Researcher: A tryptophan near the N-terminus stands out at this site on YjhB, a NUDIX-family ADP-ribose pyrophosphatase from Marininema mesophilum.

The target sequence is: MGVSVPWPILVKGVLLVGGKVLLLRNERGELELPGGRLEIGESPEKCLLRKIHGETQLSCVISTPPVDAWVFEGLPGREVFIVTYHCKCFDLSLLRVSDEHQEYSLISLGELDRKDLPEGYRRGILRAAKLETG

The starting binder, a 75-residue helical miniprotein, is: NERLRRSLERRLRRAALAAGPAQNDPRALERTARDIRRAIREIEREFPPDDREANALKFAFQVVLHMVRKWLAAQ

The two are predicted to dock like this:
């Protein structure tokens, strides 16, 4: 199985709190940014807000342009295209994630070199962090 | 038109792989945008408007083009 058709597109958000990024643990034990699959005809930005709210109960605003885009092969022969945005939530104290298949972690920006975080996420996280120092 | 669809899928993958790294390279972004627009025109010319697979492929190209245009505008 080579390139997927149609190609799945994921939109992902970088939420930063006190020098830490919000990550969710997936069913394979890997950390990933919150977000999800873009539906045909859907705005990437609206999709991302909907997915973040569904996964975390958070309401956010999204910075444009996106901070990164990359192709990730999460399973052999199964590629997805990931578009990454910087996001800012209104009230992180409302954070609540699904109990069954995902947990959240707040990971310091100095600790992103990890085996359980796909390397391709690191670039977008760091780019988003630079936007907050401006 | 199966051969054309596979060619377009490879071109989509190439464009998607190029976009993020080229974020601060306006000439690379312009080349990518041109390649994507050409692909979209081929899809519109060569496939019926109700072909769901072709429309999904066109949508994916449009998403990559959307991002490339945003990065170009931010230069």
């Amino acid at each position: 199985m080579g390139v997927s058709v149609p190609w799945p597109i994921l939109v992902k958000g970088v939420l930063l709190v006190g020098g830490k990024v919000l990550l969710l643990r997936n069913e394979r034990g890997e950390l990933e940014l919150p977000g999800g699959r873009l539906e045909i005809g859907e705005s990437p930005e609206k999709c991302l807000l909907r997915k973040i709210h569904g996964e975390t109960q958070l309401s956010c605003v999204i910075s444009t342009p996106p901070v990164d885009a990359w192709v990730f092969e999460g399973l052999p022969g199964r590629e997805v295209f990931i578009v990454t945005y910087h996001c800012k939530c209104f009230d992180l104290s409302l954070l609540r994630v699904s109990d069954e298949h995902q947990e959240y972690s707040l990971i310091s920006l100095g600790e992103l070199d990890r085996k359980d975080l796909p390397e391709g996420y690191r670039r977008g996280i760091l780019r988003a962090a630079k936007l907050e120092t401006g | 038109n199966e051969r054309l669809r596979r060619s377009l899928e490879r071109r989509l993958r190439r464009a998607a792989l190029a976009a993020g790294p080229a974020q601060n390279d306006p000439r690379a972004l312009e080349r990518t945008a041109r390649d994507i627009r050409r692909a979209i025109r081929e899809i519109e010319r060569e496939f019926p408007p109700d072909d769901r697979e072709a429309n999904a492929l066109k949508f994916a190209f449009q998403v990559v083009l959307h991002m490339v245009r945003k990065w170009l505008a931010a230069q």

How do they meet?

Modeller: Every structure and effect here is predicted, with no binding measurements behind it. Binder helix 1 lies against that tryptophan, target Trp7, while helix 3 runs from target Pro6 to Pro65 and Pro66. Each step makes replacements in the parent sequence, the best binder so far.

Researcher: Where does Ala16Met+Gln23His+Arg38Ala stand relative to the starting binder?

Modeller: Ahead in predicted binding, so it becomes the parent sequence. In helix 1, Met16 offers target Trp7 and Phe81 more nonpolar surface than alanine. Binder position 23 trades a hydrogen bond to the backbone of target Val67 for contact with target Arg127. Position 38, in helix 2, has no lasting contact either way. No single replacement can take the credit.

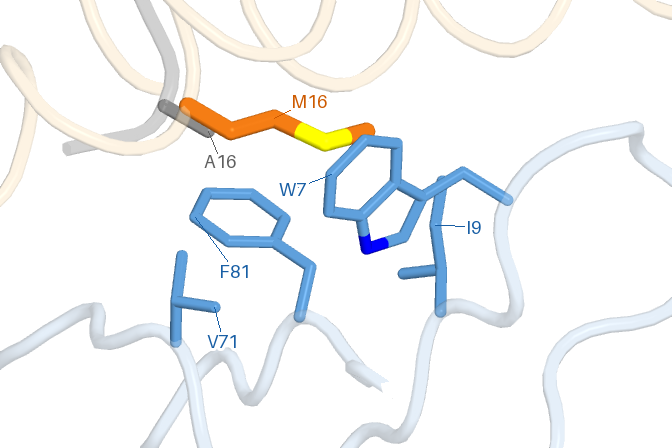
Ala16Met beside target Trp7, Ile9, Val71 and Phe81, with the old side chain gray, the new one orange and target residues blue. Dashes in these pictures mark polar contacts in a single prediction; the text goes by what most predictions agree on, which may be fewer bonds.

Researcher: Is Leu17Phe+Pro21Ala+Val64Leu harmful or helpful to the complex?

Modeller: Harmful, by prediction, so it is dropped. Binder Phe17 and Leu64 keep their predecessors' partners, target Val71 and Phe81, and Ala21 loses a faint touch on target Arg123. The extra bulk finds no new partner, but the contacts don't really explain the loss.

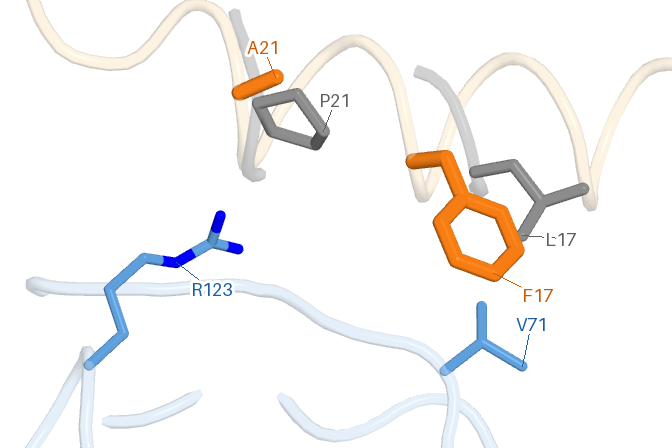
Leu17Phe and Pro21Ala with target Val71 and Arg123.

Researcher: Does Met16Phe+Leu17Asn+Ala60Leu damage binding?

Modeller: It does; predicted binding suffers badly. Binder Phe16 spreads across the target strands around Phe81, and Leu60 in helix 3 reaches target Val5, Pro6 and Ile9, while polar Asn17 almost lets go of target Val71. Crowding or that lost nonpolar contact may outweigh the added surface.

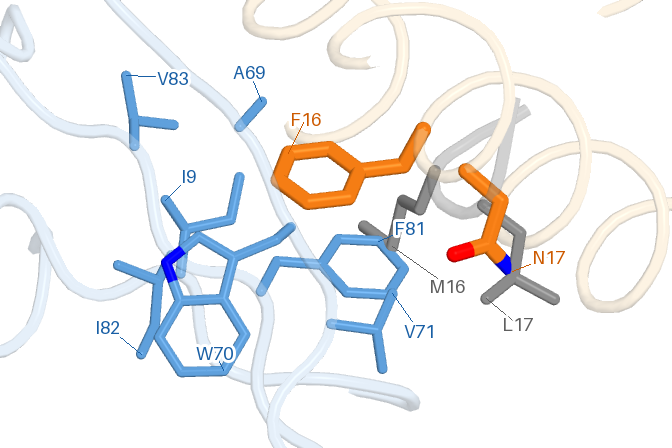
Met16Phe and Leu17Asn near target Ala69, Trp70, Val71, Phe81 and Val83.

Researcher: How does Ala60Asn affect the bound state?

Modeller: It is predicted to stabilise it, and this variant is the new parent sequence. Alanine only grazes target Ile9. Asparagine rests against it and hydrogen-bonds to the backbone of target Trp7, probably helping by satisfying a polar group amid nonpolar side chains.

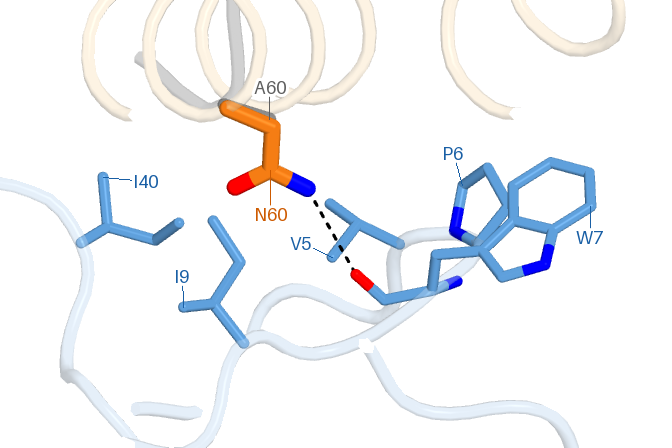
Ala60Asn with target Val5, Pro6, Trp7, Ile9 and Ile40.

Researcher: Characterise the binding outcome of Arg13Ile+Leu57Arg+Phe59Met.

Modeller: Greatly impaired binding is predicted. Binder position 13 loses its salt bridge to target Glu79, and position 57 leaves target Pro6. Binder Phe59 covers the target loop at Leu38, Ile40 and Gly41, whereas methionine holds only Ile40. Any of these losses could contribute.

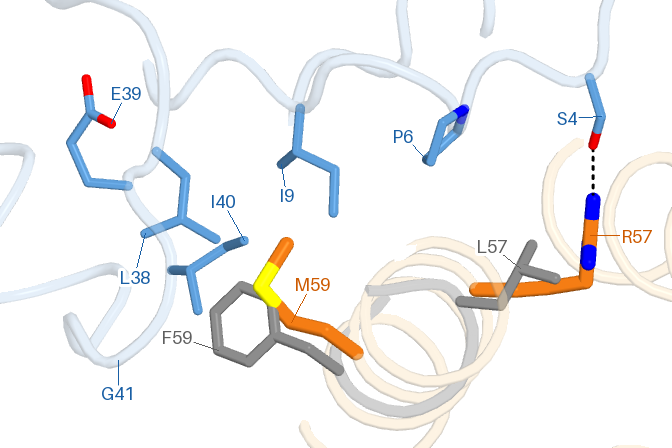
Phe59Met and Leu57Arg with target Pro6 and the loop from Leu38 to Gly41.

Researcher: Where does Arg13Glu alone stand against the parent sequence?

Modeller: Level in the predictions, so arginine stays. Glutamate gives up the salt bridge to target Glu79 but still leans on target Trp7. The bridge therefore seems dispensable, which points to the other changes in the previous step.

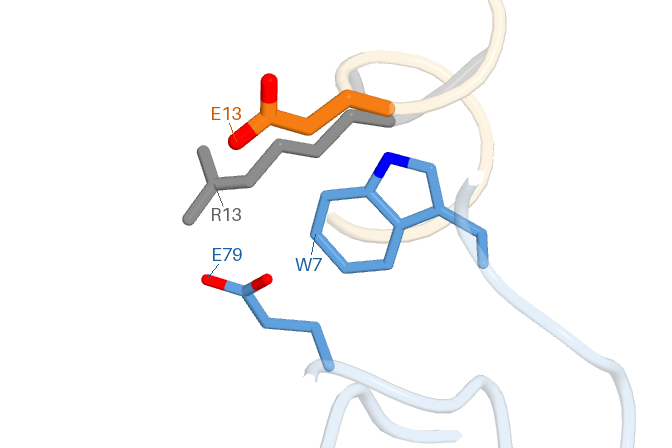
Arg13Glu with target Trp7 and Glu79.

Researcher: Is Leu17Ile+Met67Val harmful or helpful?

Modeller: Helpful, as modelled, and both enter the parent sequence. Binder Ile17 keeps target Val71. In helix 3, binder Val67 retains target Pro66 and Val83 but gives up Ala69 and Phe81, and neighbouring binder His66 regains a hydrogen bond to target Glu45. The compact side chain may let the helix settle better, though neither replacement is isolated.

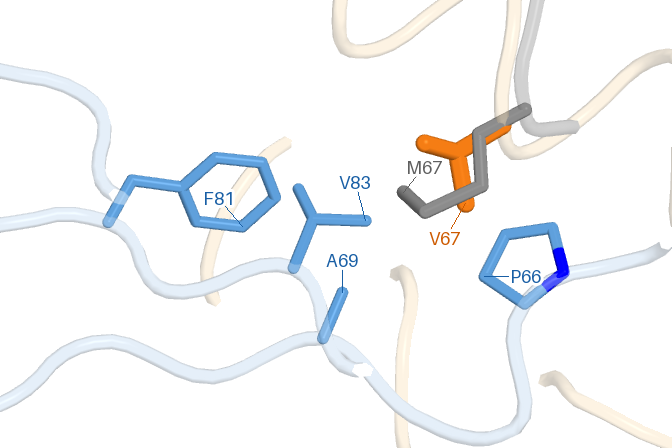
Met67Val with target Pro66, Ala69, Phe81 and Val83.

Researcher: Assess whether His66Thr+Trp71Asn damages binding.

Modeller: It does, severely, in the prediction. Threonine loses the hydrogen bond to target Glu45. Binder Trp71 lies against target Pro65, Pro66 and Asp68 and hydrogen-bonds to the Pro66 backbone, while asparagine merely brushes the prolines. A new salt bridge from binder Lys70 to target Glu45 does not compensate.

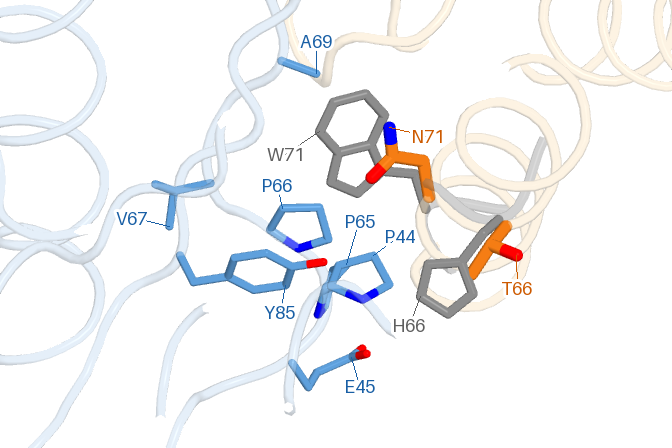
Trp71Asn and His66Thr with target Glu45, Pro65 and Pro66.

Researcher: What impact does Glu9Gln+Val67Tyr have on the bound state?

Modeller: It is expected to be strongly destabilised. Binder Gln9 keeps glutamate's contact with target Trp7. Binder Tyr67 keeps target Pro66 and Val83 and adds a hydrogen bond to target Tyr85. The contacts show no cause, though a large, rigid ring may fit poorly here.

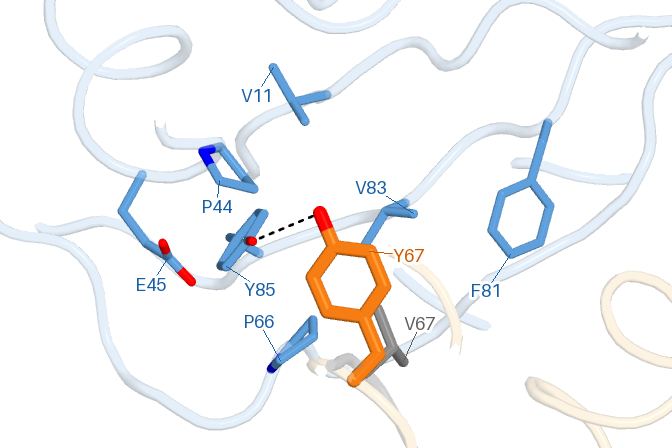
Val67Tyr with target Pro66, Val83 and Tyr85.

Researcher: Characterise the outcome of Glu9Arg+Ala19Gly+Leu57Met.

Modeller: Essentially unchanged predicted binding, so the parent sequence stays. Binder Arg9 still meets target Trp7 despite the reversed charge. Gly19 loses a marginal contact with target Ala69, and Met57 sits more firmly on target Pro6. These look like tolerant positions.

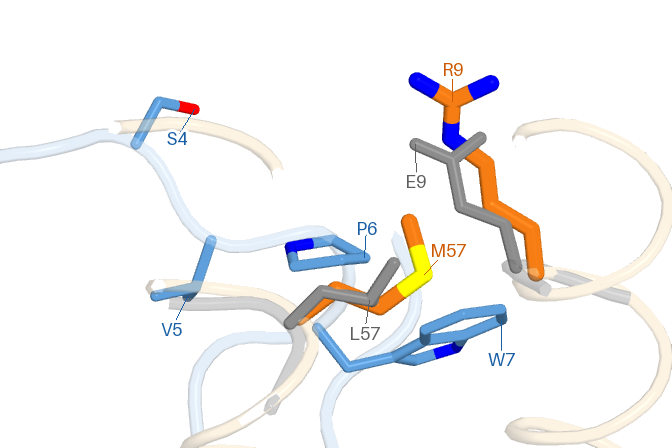
Glu9Arg and Leu57Met with target Val5, Pro6 and Trp7.

Researcher: Where does Glu2Leu+Phe59Leu+Val67Ser stand?

Modeller: Behind the parent sequence in predicted binding. Binder position 2 stays clear of the target. Leu59 loses the whole target loop from Leu38 to Gly41, and small, polar Ser67 scarcely reaches target Pro66 and Val83. Both losses of nonpolar cover are plausible causes.

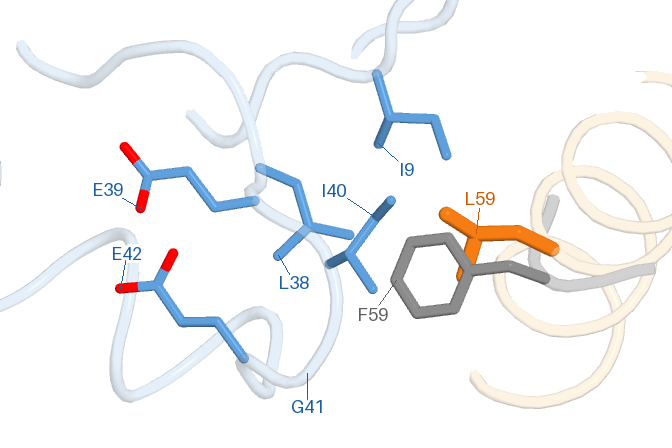
Phe59Leu with target Ile9 and the loop from Leu38 to Glu42.

Researcher: Is Glu2Val+Ala74Tyr harmful or helpful?

Modeller: Neither; it is predicted to be roughly neutral and is not kept. Binder position 2 again has no partner, and Tyr74, at the end of helix 3, meets only target Pro65, as alanine does.

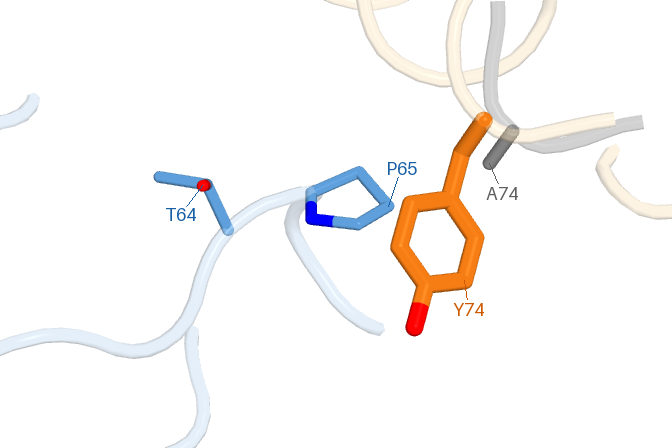
Ala74Tyr with target Thr64 and Pro65.

Researcher: Does Glu53Ala damage binding?

Modeller: It doesn't; modelled binding holds steady. The glutamate in binder helix 3 has no persistent partner, and alanine just skims target Val3, so little is at stake.

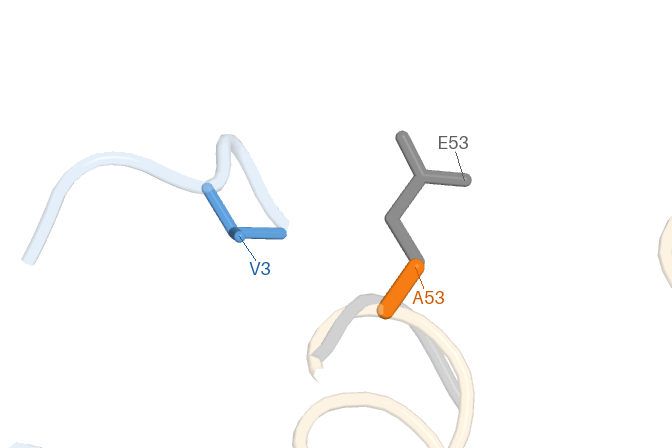
Glu53Ala with target Val3.

Researcher: How does Glu53Tyr affect the bound state?

Modeller: It is predicted to be about the same, so glutamate stays. The ring gains contact with target Val5 and Pro6, but covering more of this possibly mobile N-terminal stretch seems to add little.

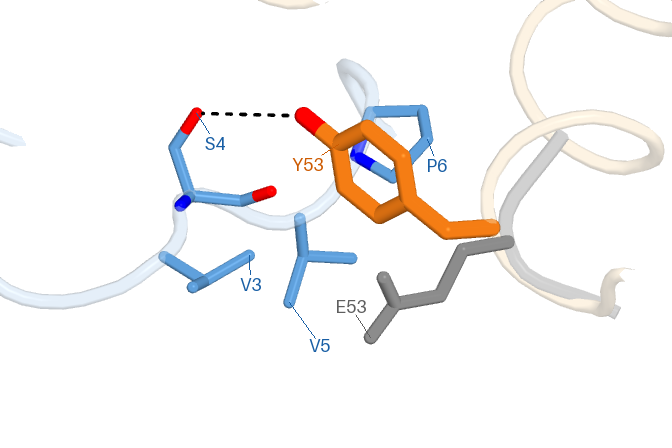
Glu53Tyr with the target stretch from Val3 to Pro6.

Researcher: Characterise the outcome of Arg13Trp+Ala56Arg+Val64Asp.

Modeller: Predicted binding is greatly impaired, and the binder cannot be placed reliably, so the new contacts are unknown. In the parent sequence these positions meet target Trp7, Pro6 and Phe81, respectively. Burying aspartate against a phenyl ring would be costly, as could the added bulk, but that is inference.

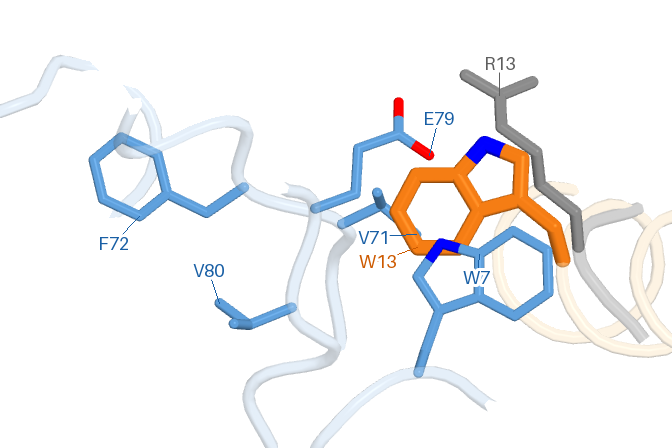
Arg13Trp, laid onto the parent sequence's pose, with target Trp7, Val71 and Glu79.

Researcher: Where does Arg5Leu+Glu9Leu stand?

Modeller: Level with the parent sequence, by prediction, and not adopted. Binder position 5 stays off the interface, and Leu9 meets target Trp7 as glutamate does. Extra hydrophobicity here brings no evident benefit.

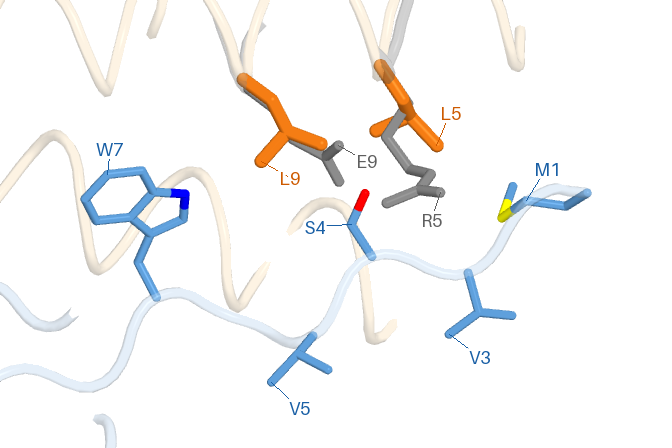
Glu9Leu and Arg5Leu with target Val3, Val5 and Trp7.

Researcher: Is Gln62Lys+Trp71Tyr harmful or helpful?

Modeller: Roughly neutral in the model, so the parent sequence stands. Binder position 62 has no partner before or after. Tyr71 loses target Asp68 but keeps both prolines and the hydrogen bond to the target Pro66 backbone. Like tryptophan, it combines a ring with a donor.

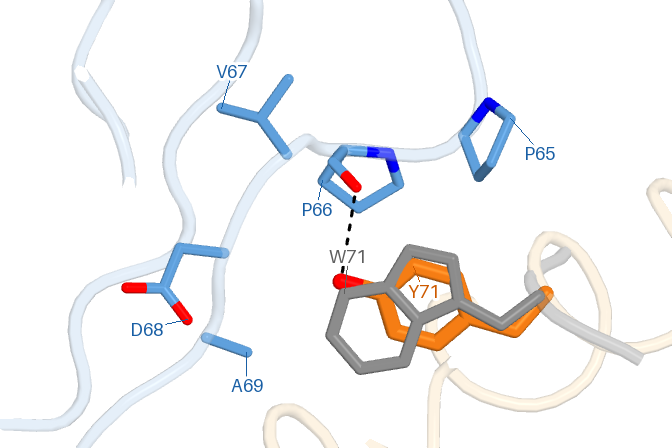
Trp71Tyr with target Pro65, Pro66 and Asp68.

Researcher: Assess whether Ala38Arg+Asn60Met+Trp71Phe damages binding.

Modeller: It does; predicted binding suffers. Binder Arg38 stays away from the target. Met60 touches target Val5, Pro6, Trp7 and Ile9, and Phe71 keeps target Pro65 and Pro66, but neither side chain can donate its predecessor's hydrogen bond to the target backbone. Those bonds probably matter, though their shares are unresolved.

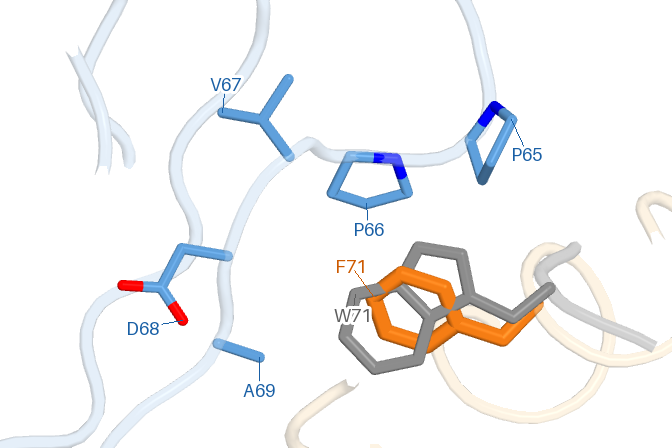
Trp71Phe with target Pro65, Pro66 and Asp68.

Researcher: What impact does Glu9Gly+His23Val+Val67Glu have on the bound state?

Modeller: A large destabilisation is predicted. Binder Gly9 nearly loses target Trp7, while Val23 keeps target Arg127. Binder Glu67 hydrogen-bonds to target Tyr85 but leaves Val83 and brings its charge near target Glu45, which loses its bond to binder His66. Repulsion is a likely contributor.

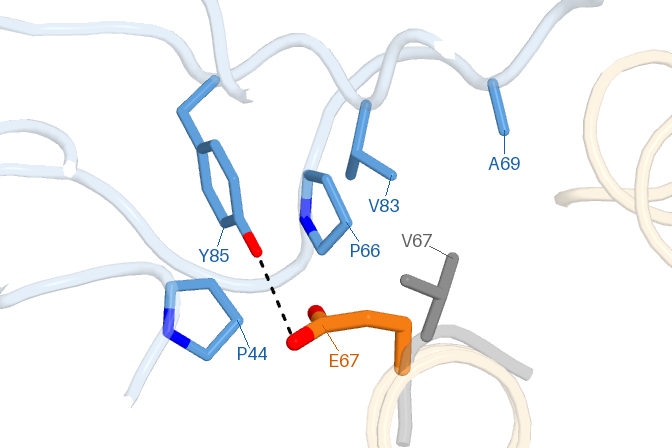
Val67Glu with target Pro66, Val83 and Tyr85.

Researcher: Which design is best overall?

Modeller: The one carrying Ala16Met+Leu17Ile+Gln23His+Arg38Ala+Ala60Asn+Met67Val. It is predicted to bind far better than the starting binder, with a confidently modelled interface.

Its sequence is: NERLRRSLERRLRRAMIAAGPAHNDPRALERTARDIRAAIREIEREFPPDDREANALKFNFQVVLHVVRKWLAAQ

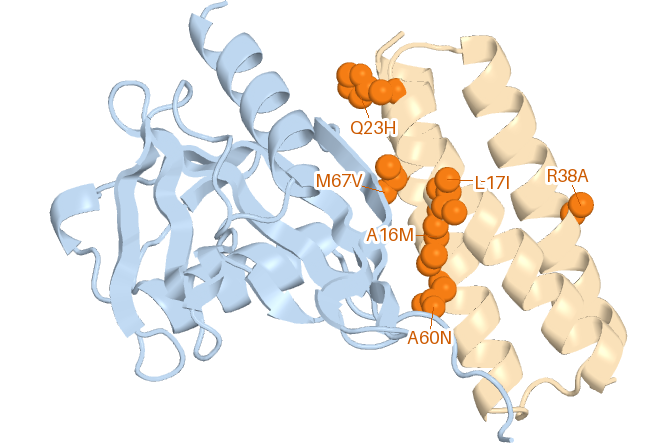
The final complex, with the target pale blue, the binder pale orange and side chains that differ from the start as orange spheres.

Researcher: What does this target want from a binder?

Modeller: The predictions favor well-fitted nonpolar contacts supported by hydrogen bonds to the target backbone. On helix 1, that means Met16 against target Trp7, Ile9 and Phe81, and an aliphatic residue at 17 against target Val71. On helix 3, they favor Phe59 over the target loop from Leu38 to Gly41, Asn60 bonding to the target Trp7 backbone, and His66 facing target Glu45. Binder positions 64 and 67 suit compact nonpolar side chains, against target Phe81 and Val83 respectively. Binder position 71 suits an aromatic donor, tryptophan or tyrosine, at target Pro65 and Pro66.

The predictions argue against acids at binder positions 64 and 67, large rings at 16, 17 and 67, and giving up the ring at 59 or 71, although that evidence comes from combined replacements. Binder positions 2, 5, 9, 53, 62 and 74 tolerate change, and neither the salt bridge to target Glu79 nor extra contact with the target's N-terminal stretch appears to buy much.